Mutating a nanobody against a CRM domain-containing protein

The target is a CRM domain-containing protein from Methanomicrobiaceae: MSRRELNKELNELKATVWIGKNGIGESTVEEIKRQIKDSGTIKIKWLRSTDVNPEDIADKTGSTLVQTRGRTMVLQKRKK

The starting nanobody, numbered sequentially along its chain: QVQLVESGGGLVQAGGSLRLSCAASGSIDRIVGMGWYRQAPGKERELVAAIIIGLGKLYYADSVKGRFTISRDNAKNTVYLQMNSLKPEDTAVYYCAAIDLLRNKDYWGQGTQVTVSS

All structures and changes in binding here are computed, and none has been confirmed by measurement.

Variant 1. Mutating Ile52 to Glu in CDR2 makes predicted affinity fall sharply. Ile52 rests against the target's Met1, Leu6 and Glu9, whereas the variant cannot be placed reliably. A carboxylate probably suits neither the greasy neighbours nor the like charge of Glu9. The starting design remains the parent.

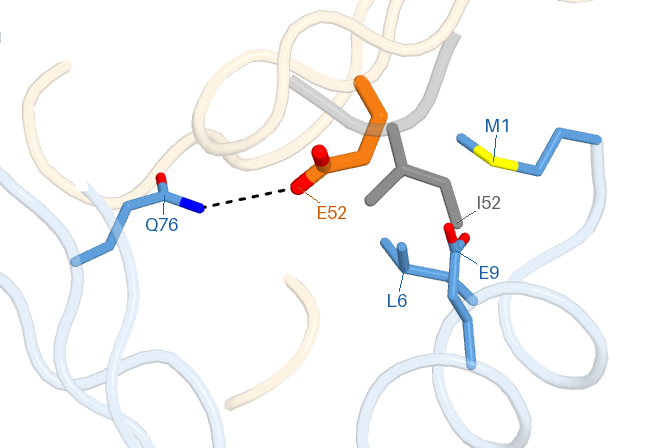
Ile52 to Glu near target Met1, Leu6, Glu9 and Gln76, with the old side chain gray, the new orange and target residues blue. Throughout, dashed lines are the polar contacts of just the one model drawn; the description keeps to bonds found in a majority of the models.

Variant 2. With Leu58 to Ile in CDR2, predicted affinity holds about level. Neither side chain touches the target consistently, which likely explains the tolerance, although binder Leu102 loses contact with target Val66. The parent stays.

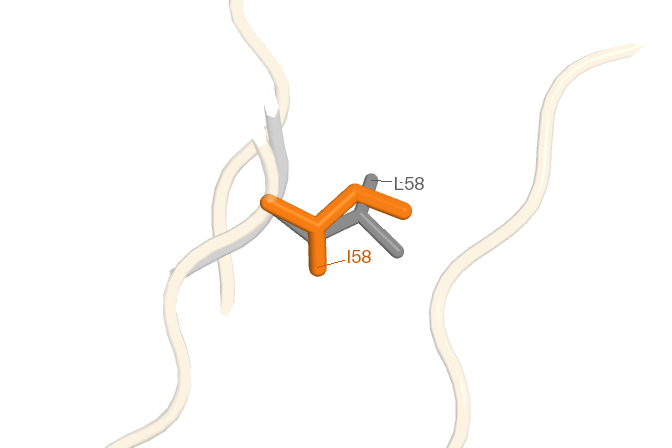
Leu58 to Ile, with no target residue close enough to draw.

Variant 3. Ile31 to Leu in CDR1 comes with Lys105 to His in CDR3, and predicted affinity rises. Position 31 keeps its backbone hydrogen bond to target Gln76, and position 105 still only grazes Arg3. Binder Asp29 gains contact with Arg78 and hydrogen bonds to Gln76 and the Lys79 backbone, while binder Arg30 loses its salt bridge to Glu55. CDR1 may have resettled, but neither mutation can be credited alone. This becomes the parent.

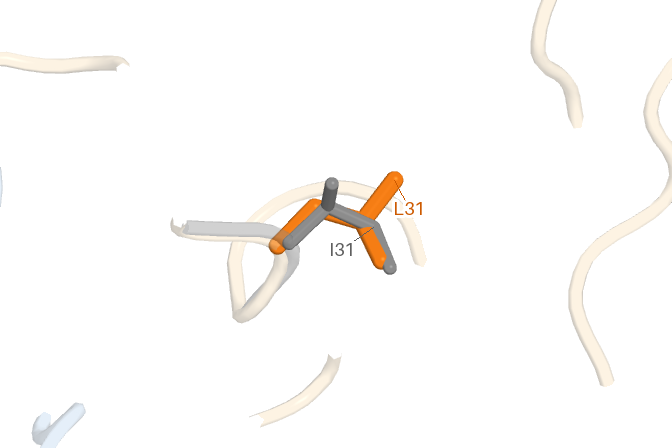
Ile31 to Leu, with no target residue near enough to show.

Variant 4. Predicted affinity falls when Ile99 to Leu is made in CDR3. Both isomers lie against Arg3 and Leu6 of the target's first helix, so the contacts do not explain the loss. Isoleucine's branching near the backbone may fit better, and it is kept.

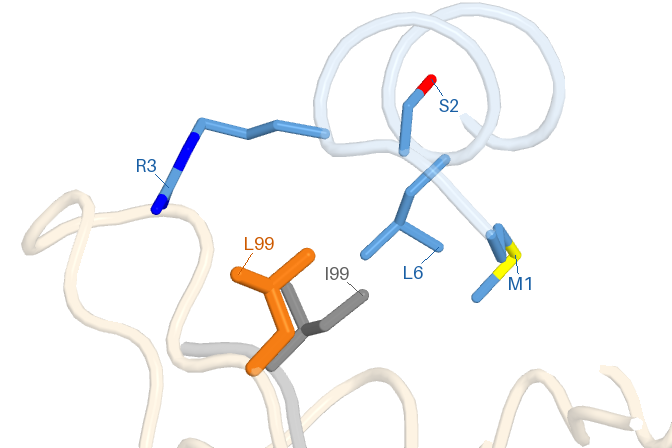
Ile99 to Leu beside target Met1, Ser2, Arg3 and Leu6.

Variant 5. Leu101 to Asp, in CDR3, brings a rise in predicted affinity. Leucine touches the target's Arg3, Leu6, Asn7 and Leu10; aspartate instead lies along a strand at Thr64 and Leu65, hydrogen bonding to the Leu65 backbone. Binder Asp29 gives up Thr64, Gln76 and its close fit against Arg78 for a salt bridge to Arg78 and backbone pairing with Lys79. Binder Arg30 gains a hydrogen bond to the Ser63 backbone. The polar side chain seems to favor a different seating of the loops, and this variant becomes the parent.

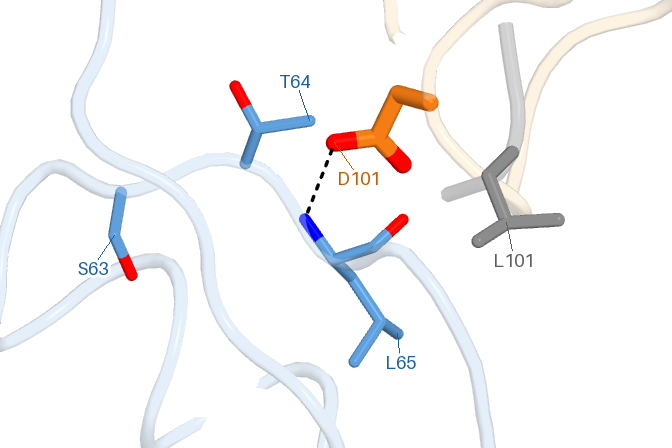
Leu101 to Asp near target Ser63, Thr64 and Leu65, with the old binder laid onto the new pose.

Variant 6. CDR3 receives Ile99 to Thr and Asp106 to Gln, and predicted affinity falls steeply. In the parent, Ile99 nestles against target Met1, Ser2, Arg3 and Leu6, and Asp106 forms a salt bridge with Arg3. The variant has no dependable binding mode. Lost hydrophobic surface, lost charge or both could be responsible, and neither mutation is kept.

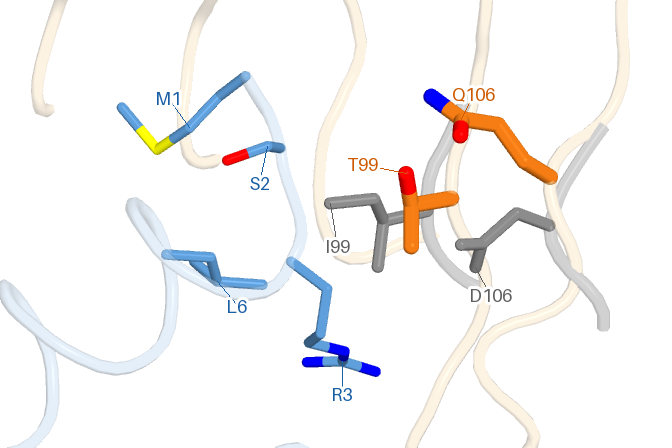
Ile99 to Thr and Asp106 to Gln near target Met1, Ser2, Arg3 and Leu6.

Variant 7. When Leu55 to Ile in CDR2 accompanies Asp101 to Leu in CDR3, predicted affinity falls. Position 55 still touches target Leu13 and Thr41. Leu101 returns to the first helix, giving up the Leu65 hydrogen bond, and the CDR1 contacts gained in variant 5 disappear. That reversal points to position 101, though Ile55 may contribute. The parent is retained.

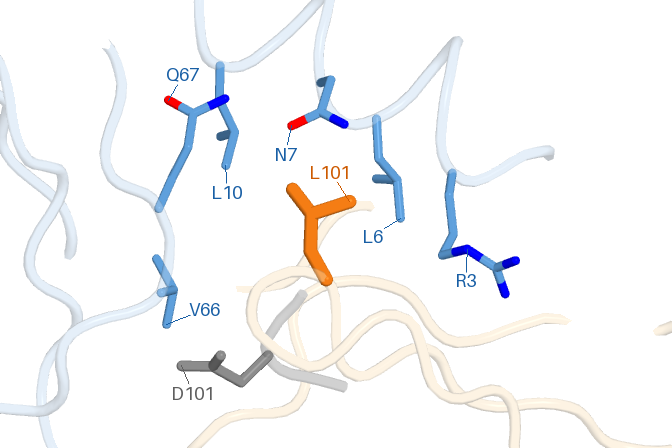
Asp101 to Leu near target Arg3, Leu6, Asn7, Leu10, Val66 and Gln67, with the old binder laid onto the new pose.

Variant 8. Ile99 to Asn with Arg103 to Thr, both in CDR3, produces a large fall in predicted affinity. The parent's Arg103 lies against target Glu55 and Leu65 and makes a salt bridge with Asp59. Threonine lacks that reach and charge, while asparagine is a polar substitute beside target Leu6. Either could explain why no trustworthy complex emerges, and both are dropped.

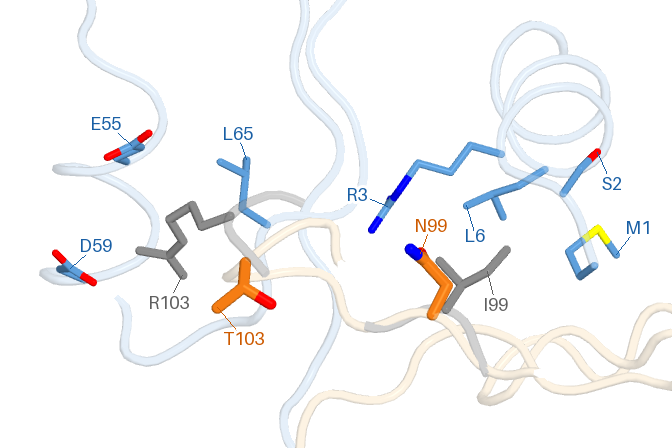
Ile99 to Asn and Arg103 to Thr, laid onto the earlier pose near target Met1, Ser2, Arg3, Leu6, Glu55, Asp59 and Leu65.

Variant 9. Asp100 to Asn and Asp101 to Ser are paired in CDR3; predicted affinity falls a long way. Asp100 bonds to target Arg3 through its backbone, which asparagine could also do, while serine may be too short to copy Asp101's bond to Leu65. Both remove negative charge. The variant's placement is too uncertain to tell which matters, and the aspartates stay.

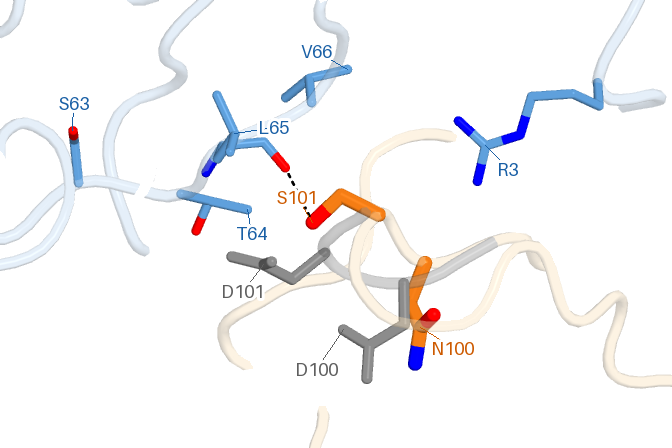
Asp100 to Asn and Asp101 to Ser near target Arg3 and Ser63 through Val66.

Variant 10. Under Arg103 to Gly in CDR3, predicted affinity falls heavily. Glycine has no side chain to meet target Glu55, Asp59 or Leu65, and it may also loosen the loop. No convincing complex is found, so this lone mutation suggests that Arg103 is an anchor. It is retained.

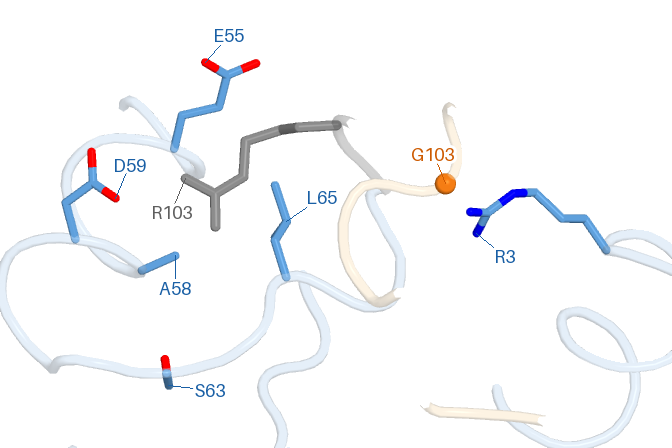
Arg103 to Gly, laid onto the earlier pose near target Arg3, Glu55, Ala58, Asp59, Ser63 and Leu65.

Variant 11. In CDR1, Asp29 to Ser together with Arg30 to His sends predicted affinity far down. Serine cannot replace Asp29's salt bridge to target Arg78. Histidine would ease the like-charge encounter between Arg30 and Arg78, but may not reach Ser63 and Thr64 as arginine does. The binding mode becomes uncertain, and the parent stands.

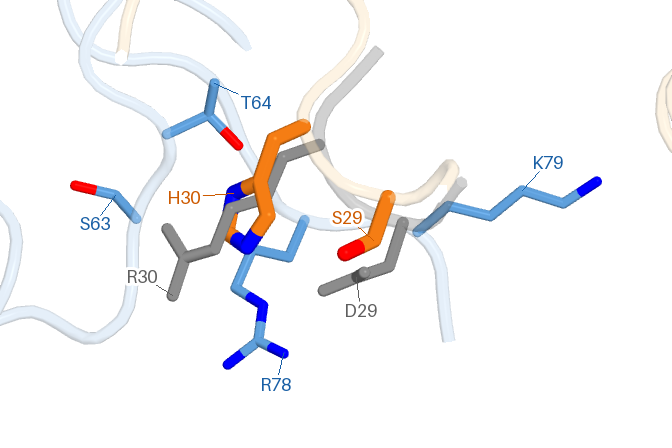
Asp29 to Ser and Arg30 to His, laid onto the earlier pose near target Ser63, Thr64, Arg78 and Lys79.

Variant 12. Combining Arg30 to Gln in CDR1 and Ile52 to Trp in CDR2, this variant sees predicted affinity fall sharply. Glutamine shortens the side chain that meets target Ser63, Thr64 and Arg78, and tryptophan may overfill the space by Met1, Leu6 and Glu9. Without a reliable structure the two cannot be separated. Neither is kept.

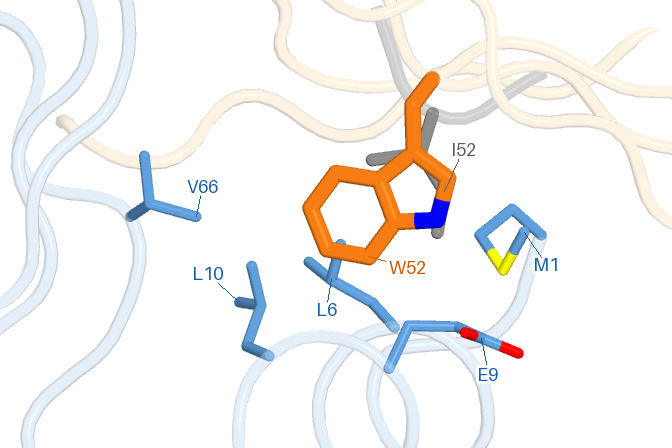
Ile52 to Trp, laid onto the earlier pose near target Met1, Leu6, Glu9, Leu10 and Val66.

Variant 13. Lys57 to Asn in CDR2 joins Leu102 to Trp in CDR3, and the fall in predicted affinity is large. Asparagine forfeits the salt bridge to target Glu9. Leu102 pairs its backbone with target Leu65 and sits against Leu65, Gln67 and Thr68, an arrangement that a bulky ring could disturb. The variant finds no credible position and is set aside.

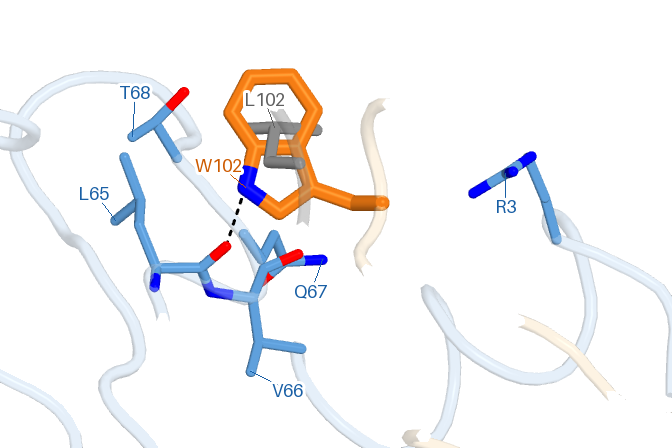
Leu102 to Trp near target Arg3 and Leu65 through Thr68.

Variant 14. With Ile52 to Leu in CDR2 and Asp106 to Glu in CDR3, predicted affinity falls far below the parent's. Both preserve their chemistry, yet the complex cannot be modelled with confidence. Exact shape beside target Met1, Leu6 and Glu9, or exact reach to Arg3, may matter. The parent continues.

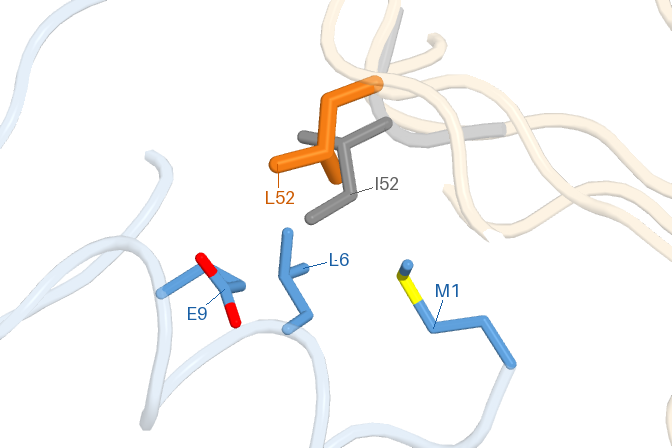
Ile52 to Leu beside target Met1, Leu6 and Glu9.

Variant 15. Arg30 to Ser in CDR1 plus Asp101 to Leu in CDR3 gives a steep fall in predicted affinity. Ser30 merely brushes target Thr64 through Val66, losing the Ser63 bond, and Leu101 moves back to the first helix. Binder Asp29 loses its bonds to Arg78 and Lys79, and framework Tyr37 its fit against Met1, though binder Asn104 gains a hydrogen bond to Arg3. The loss exceeds that of variant 7, hinting that Arg30's length helps. Both mutations are discarded.

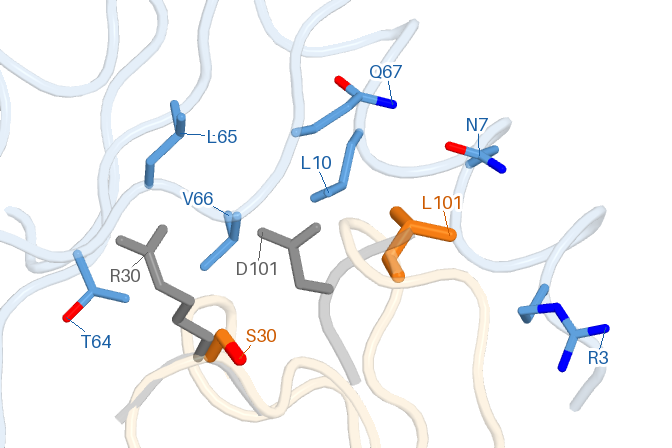
Arg30 to Ser and Asp101 to Leu near target Arg3, Asn7, Leu10 and Thr64 through Gln67, with the old binder laid onto the new pose.

Variant 16. Leu55 to Ile in CDR2 is paired with Arg103 to Leu in CDR3, and predicted affinity falls greatly. No dependable complex results. Ile55 preserves the contacts with target Leu13 and Thr41 in variant 7, so suspicion rests more on Leu103, which cannot form a salt bridge with Asp59. The parent stays.

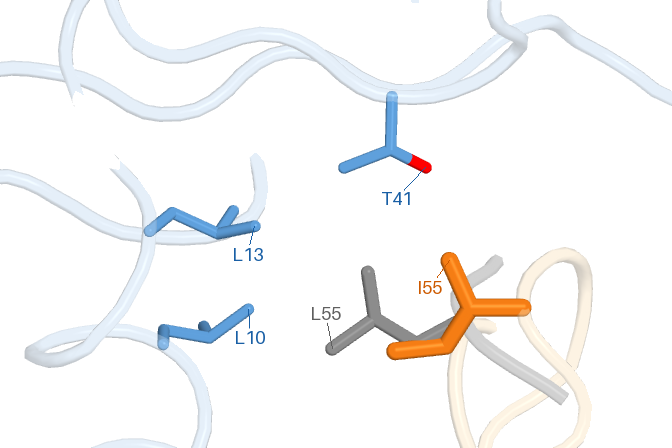
Leu55 to Ile, laid onto the earlier pose near target Leu10, Leu13 and Thr41.

Variant 17. Arg103 to His in CDR3 makes predicted affinity fall steeply. Histidine is shorter and mostly neutral, so it probably cannot engage target Glu55 and Asp59 as arginine does. The variant has no reliable placement and is not kept.

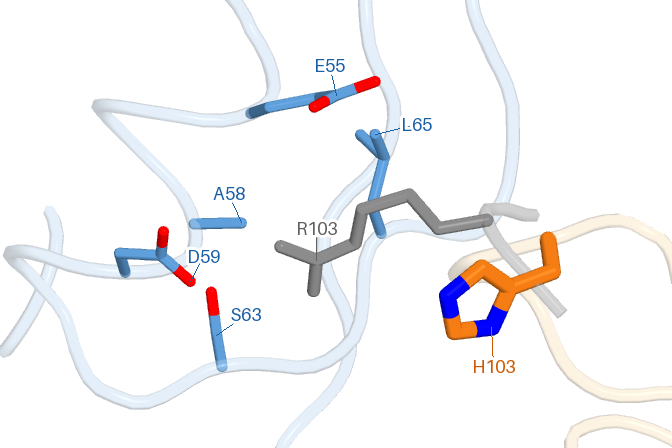
Arg103 to His, laid onto the earlier pose near target Glu55, Ala58, Asp59, Ser63 and Leu65.

The best design overall is variant 5, carrying Ile31 to Leu, Leu101 to Asp and Lys105 to His. Its predicted affinity is far above the start's, and its interface is modelled with moderate confidence: QVQLVESGGGLVQAGGSLRLSCAASGSIDRLVGMGWYRQAPGKERELVAAIIIGLGKLYYADSVKGRFTISRDNAKNTVYLQMNSLKPEDTAVYYCAAIDDLRNHDYWGQGTQVTVSS

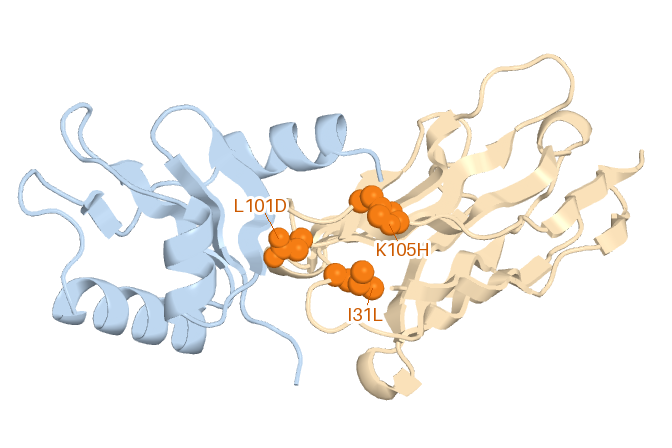
The final complex, with the target pale blue, the binder pale orange and side chains that differ from the start as orange spheres.

Against this target, the predictions favor closely fitted hydrophobic side chains around Met1 and Leu6, notably binder Ile52 and Ile99, supported by Val32, Tyr37, Leu47 and Ala50. Along the target's strand at Leu65, they favor Asp over Leu at binder position 101, next to Leu102 and its backbone pairing. They also favor a long, positive Arg103 facing target Glu55 and Asp59. Binder Asp29, Lys57 and Asp106 complement target Arg78, Glu9 and Arg3, and Arg30 reaches Ser63, though these four are tested only in paired mutations. The predictions disfavor an acid at position 52, even a change of branching at 99, and shorter, uncharged residues at 103.